User: The target is an XRE family transcriptional regulator from Pantoea, possibly a single domain: MDEHESVGRFLASLLAEYDMSVDKFCRRSGLREHEVRLILRDVMTVTPALAEKLGRVLYSPGFWLVRQAMSELRKLSHDS

The starting binder is a nanobody, numbered sequentially along its chain: EVQLVESGGGLVQAGGSLRLSCVASGITVETSPLAWYRQPPGNERDWVATILLELIFYADSVKGRFTVSRDNAKNTLYLQMNSLEPEDTATYYCWDDINQIWGQGTLVTVSS

A model of the two together, with the target as the first chain:
């Protein structure tokens, strides 16, 4: 697992790999477009509610929560 | 090849407890992102919990009642289910997030 890849970059790579537009991803996941774009830009934290919707389409809800937690731990390590 | 084999399902009274097992081969349970799902009769599979290393996350509906653990020597993932309710009736599946592999499932029936 690439511990250095942000949640947003990871999501972007998956959408590119599956040739899935943001609009199509929104329809399949139930996420709103602005939520997806904020996640892609690493501005919005993946909450349990967001993780449930992400995991409907890609991996599992828990997987997204783990990646968010690992990303936060990485930030603390670098900032300190 | 990756294989996941669930067991431990059965019939249990409401308020009861049950422990499910998922024996893995082809992966190392200690370092793999693994999940439990459940599929109620006639419904889609619902996420229950995920574990990776020391990180464990639960769906709100089971938080406080279900506990995930593992035995690394046996390469086995567990789901301890307490305070069971009829709504917990489902086939429970082990899931490997990386390899995208399901187990065969084990049926849990909770009677009122």
């Amino acid at each position: 697992m690439d511990e250095h890849e942000s949640v947003g970059r990871f999501l972007a790579s998956l959408l590119a790999e599956y040739d899935m537009s943001v609009d199509k991803f929104c329809r399949r996941s139930g996420l709103r477009e602005h939520e997806v774009r904020l996640i892609l830009r690493d501005v919005m934290t993946v909450t349990p509610a967001l993780a449930e919707k992400l995991g409907r389409v890609l991996y599992s809800p828990g997987f997204w929560l783990v990646r968010q937690a690992m990303s936060e731990l990485r930030k603390l390590s670098h900032d300190s | 090849e990756v294989q996941l084999v669930e067991s431990g399902g059965g019939l249990v009274q409401a308020g009861g407890s049950l422990r499910l097992s998922c024996v893995a081969s082809g992966i190392t349970v200690e370092t793999s992102p693994l999940a439990w799902y459940r599929q109620p009769p006639g419904n889609e599979r619902d996420w229950v919990a995920t574990i990776l290393l020391e990180l464990i996350f639960y769906a709100d509906s089971v938080k406080g009642r279900f506990t995930v653990s593992r035995d690394n020597a046996k390469n086995t993932l567990y789901l301890q289910m307490n305070s069971l309710e009829p709504e917990d009736t489902a086939t429970y599946y082990c899931w490997d997030d990386i390899n995208q592999i399901w187990g065969q499932g084990t049926l849990v029936t909770v009677s009122s």

Reply: All structures and outcomes here are computed predictions, untested by experiment.

User: Is predicted binding worse or better with Thr50→Arg + Leu52→Ile?

Reply: Far worse, so the starting design remains the baseline. In the binder's CDR2, Thr50 packs against target Gly62 and Leu52 against target Val66. The mutant has no reliable pose. Arginine may be too long to fit over the glycine, but either replacement could be responsible.

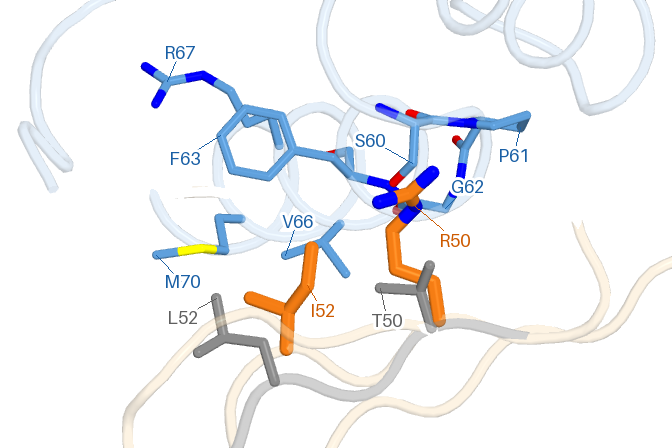
Thr50→Arg + Leu52→Ile overlaid on the baseline pose near target Gly62 and Val66, with old side chains gray, new ones orange and target residues blue. The close-ups each come from a single predicted structure, whose polar contacts are dashed; the text follows the consensus of the predictions, so the two can differ.

User: Say we engineer in Leu55→Ile + Asp97→Ala. Gain, loss, or no real change?

Reply: A large predicted loss, with no dependable pose. Leu55 in CDR2 rests on target Val66 and Ala69. Asp97 in CDR3 touches target Phe63 and hydrogen-bonds to both the side chain and backbone of target Ser60. Alanine cannot make those bonds, a plausible cause, though isoleucine may contribute.

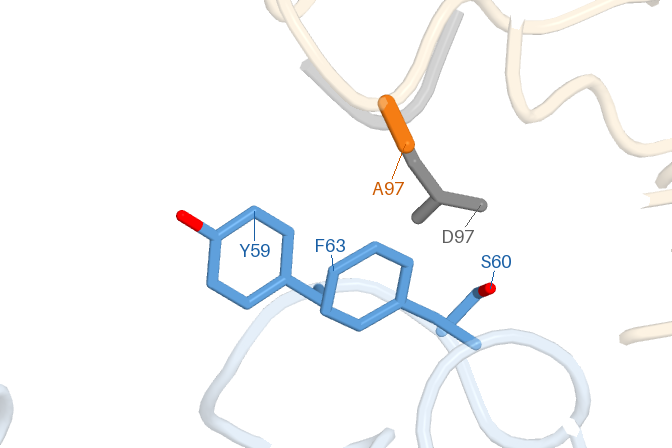
Asp97→Ala overlaid on the baseline pose beside target Tyr59, Ser60 and Phe63.

User: Is the Thr28→Asp + Asn99→Arg mutant predicted to be the better binder?

Reply: Yes, and it becomes the baseline. Neither position 28 in CDR1 nor position 99 in CDR3 touches the target consistently, before or after, so contacts don't explain the gain.

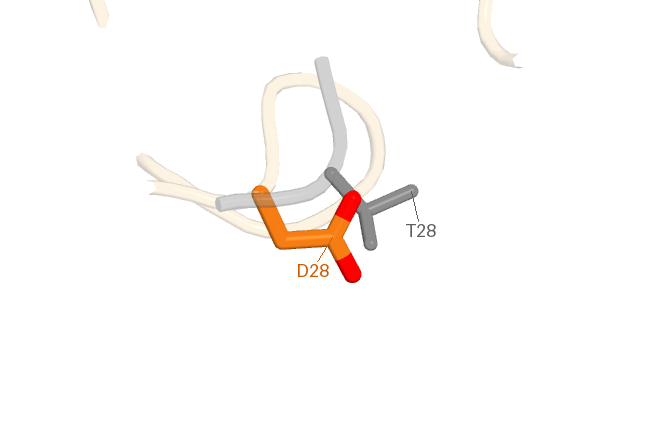
Thr28→Asp, with no target residue close enough to draw.

User: Does Leu52→Phe strengthen the binder's hold?

Reply: Yes, predicted binding strengthens, and Phe52 joins the baseline. Leucine reaches only target Val66, while phenylalanine also reaches target Met70. The larger ring probably covers more of this helix's hydrophobic face.

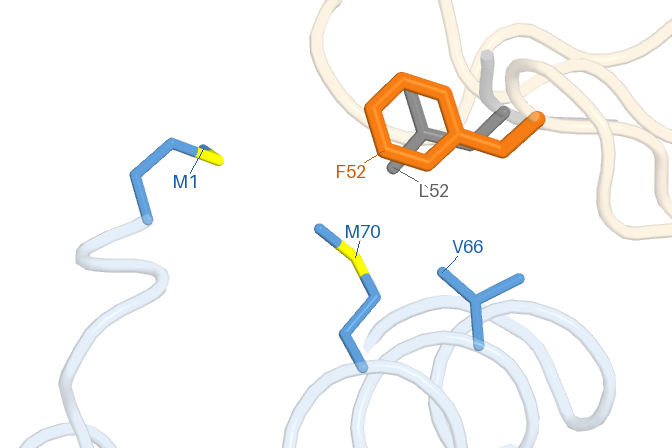
Leu52→Phe with target Met1, Val66 and Met70.

User: Is binding worse or better with Thr50→Asn + Phe52→Leu?

Reply: Worse in the prediction, so the baseline stands. Asn50 still lies against target Gly62 and adds hydrogen bonds to its backbone and to target Ser60. Leu52 keeps target Val66 but gives up Met70. Elsewhere, binder Phe57 gains target Ala69, and binder Ile98 loses target Phe63. The new bonds apparently don't offset the lost packing, though asparagine's own effect is unclear.

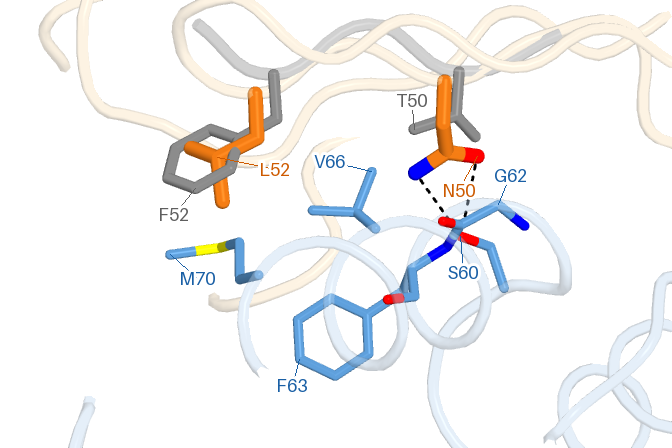
Thr50→Asn + Phe52→Leu with target Ser60, Gly62, Val66 and Met70.

User: Suppose we introduce Asp97→Gly + Gln100→Leu. Gain, loss, or no real change?

Reply: A large predicted loss, leaving the pose uncertain. Baseline Asp97 nestles against target Tyr59 and Phe63 while bonding to Ser60, whereas Gln100 in CDR3 only grazes target Tyr59. Glycine removes the bonding side chain and may loosen the loop, making it the likelier culprit.

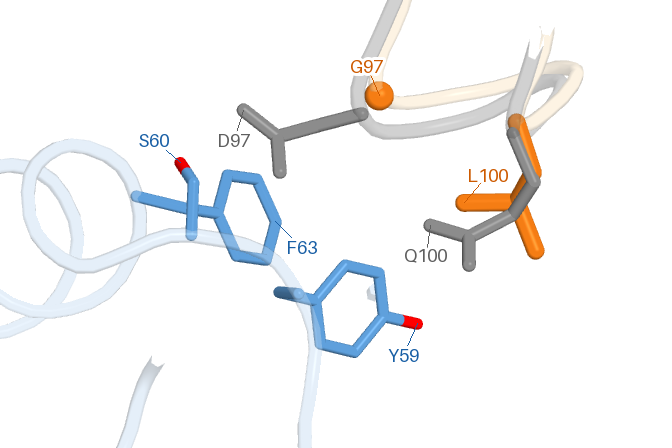
Asp97→Gly + Gln100→Leu overlaid on the baseline pose near target Tyr59, Ser60 and Phe63.

User: Is Phe57→Leu + Asp97→Tyr predicted to bind better?

Reply: No, far worse, and the mutant cannot be placed reliably. Phe57 in CDR2 covers target Leu65 and Val66, where leucine offers less surface. Tyrosine puts a bulky ring where aspartate bonds to target Ser60. Either could hurt.

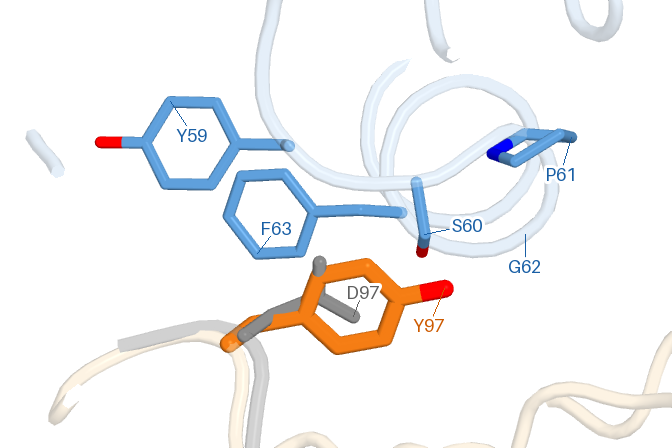
Asp97→Tyr overlaid on the baseline pose beside target Tyr59, Ser60 and Phe63.

User: Does Ile98→Leu tighten the hold on the target?

Reply: No, predicted binding stays roughly where it is, and the baseline keeps Ile98. This CDR3 residue touches target Met1 and Phe63, while leucine retains only Phe63. The Met1 contact seems to matter little here.

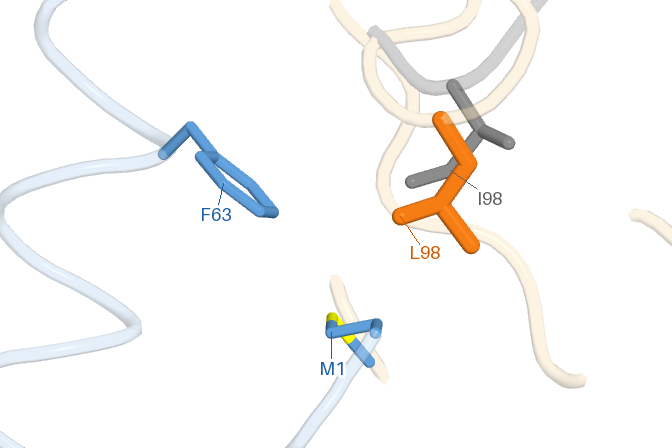
Ile98→Leu with target Met1 and Phe63.

User: Is binding worse or better with Asp97→Asn alone?

Reply: Predicted to be far worse, with no trustworthy pose. Asparagine is nearly the same size, but is neutral and swaps one accepting oxygen for a donor group. This suggests that target Ser60 needs the carboxylate to accept hydrogen bonds from both its backbone and its hydroxyl.

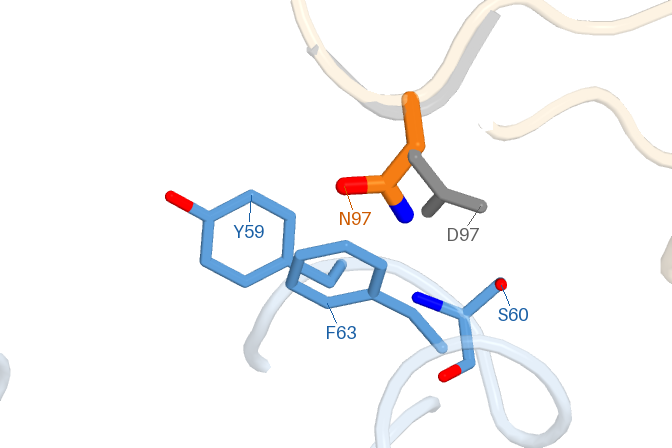
Asp97→Asn overlaid on the baseline pose beside target Tyr59, Ser60 and Phe63.

User: Say we make Thr50→Tyr + Gln100→Phe. Gain, loss, or no real change?

Reply: A large predicted loss, with the binding position unresolved. Thr50 sits against target Gly62, and Gln100 just brushes target Tyr59. Glycine lets the target helix come close, perhaps too close for a ring at binder position 50, but the two effects cannot be separated.

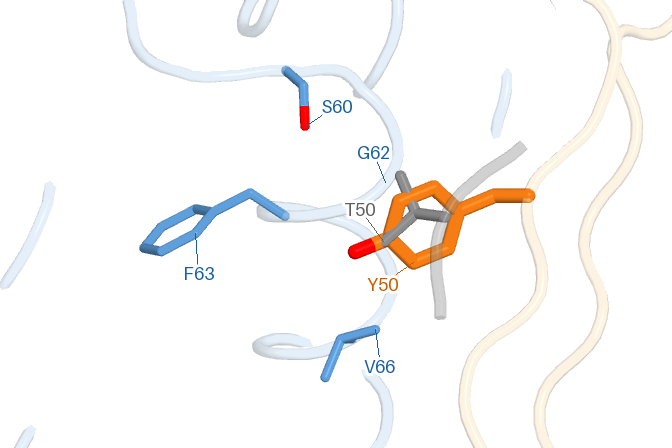
Thr50→Tyr with target Ser60, Gly62, Phe63 and Val66.

User: Is the Thr50→Asp mutant predicted to be the better binder?

Reply: No, far worse, and no convincing pose emerges. Aspartate is close to threonine in size, so bulk cannot be the whole story here. Burying a charge against target Gly62, in place of threonine's methyl and hydroxyl, is probably costly.

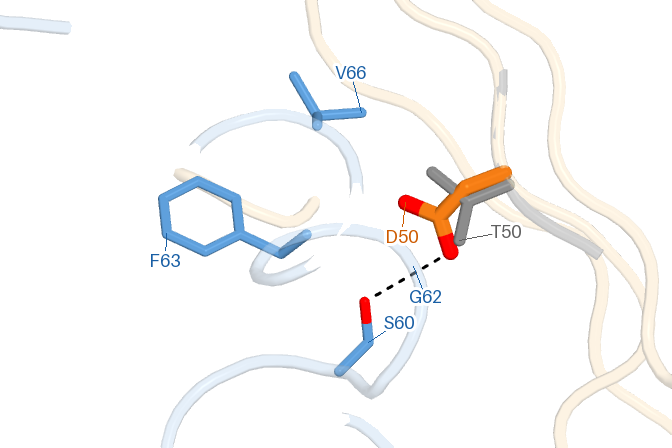
Thr50→Asp with target Ser60, Gly62, Phe63 and Val66.

User: Does Pro33→Phe + Glu54→Gly strengthen the hold?

Reply: Yes, predicted binding strengthens, and both enter the baseline. In CDR1, Pro33 meets only target Phe63, while Phe33 spans Phe63 and Val66, although binder Ile98 loses its Phe63 contact. Position 54 in CDR2 makes no lasting contact either way. Broader packing is a reasonable explanation, but glycine could also help the loop's shape.

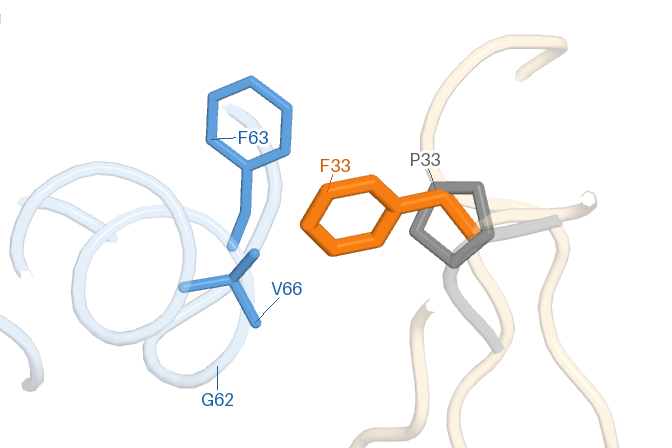
Pro33→Phe with target Gly62, Phe63 and Val66.

User: Is binding worse or better with Leu55→Trp + Asp97→Thr?

Reply: Far worse by prediction, with no settled pose. Tryptophan may crowd leucine's spot on target Val66 and Ala69. However, threonine also removes the carboxylate that bonds to target Ser60, so this says little about tryptophan itself.

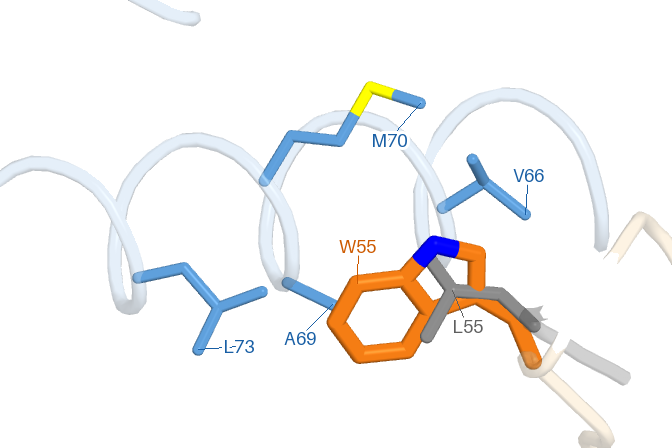
Leu55→Trp with target Val66, Ala69, Met70 and Leu73.

User: Suppose we put in Phe33→Met + Phe57→Ala. Gain, loss, or no real change?

Reply: A large predicted loss, and the pose becomes unreliable. Two binder rings go at once: Phe33 on target Phe63 and Val66, and Phe57 on target Leu65, Val66 and Ala69. Flexible methionine and tiny alanine probably cover this patch poorly, though their shares of the loss are unknown.

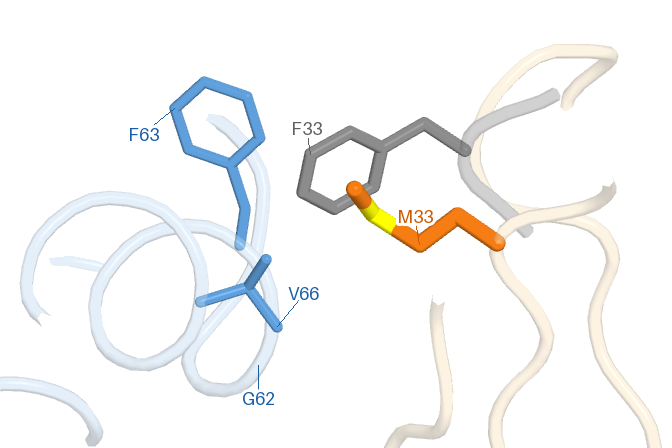
Phe33→Met with target Gly62, Phe63 and Val66.

User: Is Phe33→Tyr predicted to give the better binder?

Reply: Yes, and Tyr33 enters the baseline. It keeps target Phe63 and Val66 and adds packing against target Glu3. Binder Phe52 trades target Met70 for Glu3, binder Leu55 picks up Met70, and binder Ile98 reaches target Met1. The hydroxyl may suit this polar edge, although no hydrogen bond is predicted for it.

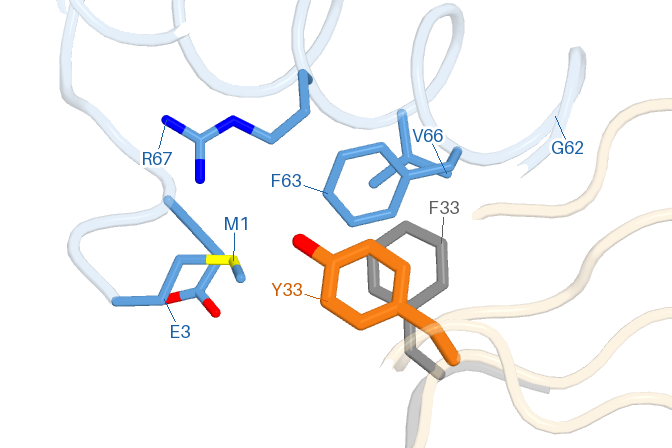
Phe33→Tyr with target Glu3, Phe63 and Val66.

User: Does Phe52→Ile strengthen the hold?

Reply: No, predicted binding gets far weaker, without a credible pose. Phe52 lies against target Glu3 and Val66. Isoleucine is shorter and branches next to the backbone. Since the equally sized leucine supports a pose in earlier designs, shape may matter as well as reach.

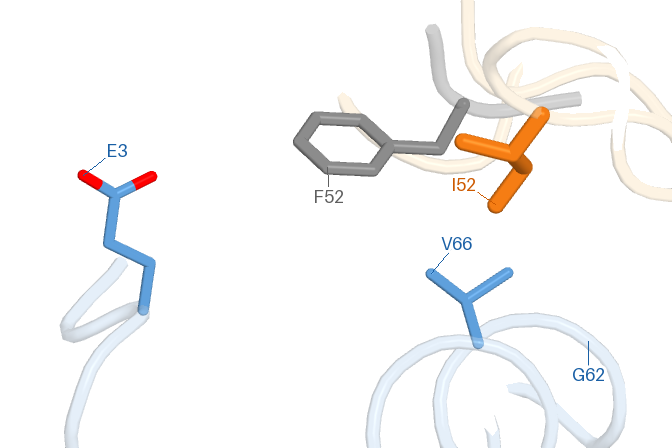
Phe52→Ile with target Glu3, Gly62 and Val66.

User: Is binding worse or better with Thr50→Arg + Trp95→Phe?

Reply: Far worse in the prediction, with no clear placement. Arginine again brings length and charge to the close contact with target Gly62. Trp95 in CDR3 only skims target Ser60, but may support the binder's own structure, so neither replacement can be blamed alone.

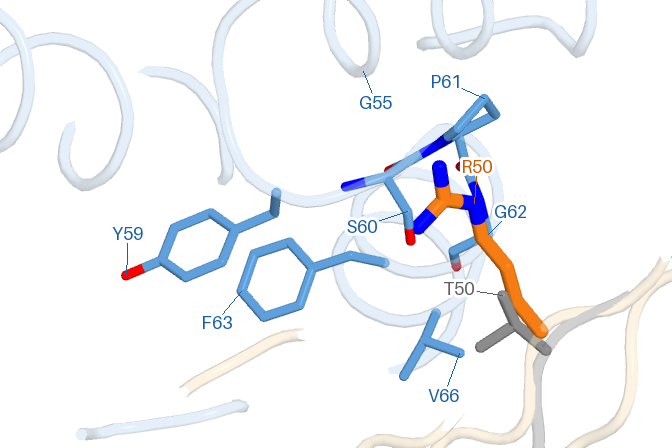
Thr50→Arg overlaid on the baseline pose near target Ser60, Gly62 and Phe63.

User: Which design is best overall?

Reply: The baseline carrying Thr28→Asp + Pro33→Tyr + Leu52→Phe + Glu54→Gly + Asn99→Arg. It has a confidently modelled interface and is predicted to bind far better than the start.

Its sequence is: EVQLVESGGGLVQAGGSLRLSCVASGIDVETSYLAWYRQPPGNERDWVATIFLGLIFYADSVKGRFTVSRDNAKNTLYLQMNSLEPEDTATYYCWDDIRQIWGQGTLVTVSS

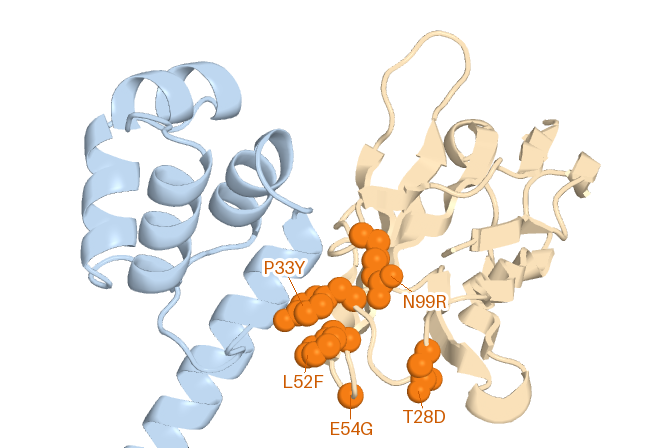
The final complex, with the target pale blue, the binder pale orange and side chains that differ from the start as orange spheres.

User: What does this target want from a binder?

Reply: The predictions favor a precise polar anchor beside a broad hydrophobic patch. The anchor is binder Asp97, bonding to Ser60 in a target loop. Every mutant replacing it fares far worse, even with asparagine alone. Small, uncharged Thr50 suits the close approach to target Gly62, and the binder's framework residues Tyr37 and Trp47, never varied, cover target Ser60 to Gly62.

Along the target helix, the predictions favor aromatic binder residues: Tyr33 on Phe63 and Val66, and Phe52 on Val66, both also reaching target Glu3. Binder Leu55 and Phe57 extend the cover over target Leu65, Ala69 and Met70, though neither is varied alone. Binder position 98 appears to accept isoleucine or leucine.

The things to avoid, by these predictions, are losing the carboxylate at binder position 97, adding charge or probably bulk at 50, and replacing the ring at 52 with a smaller side chain, especially isoleucine.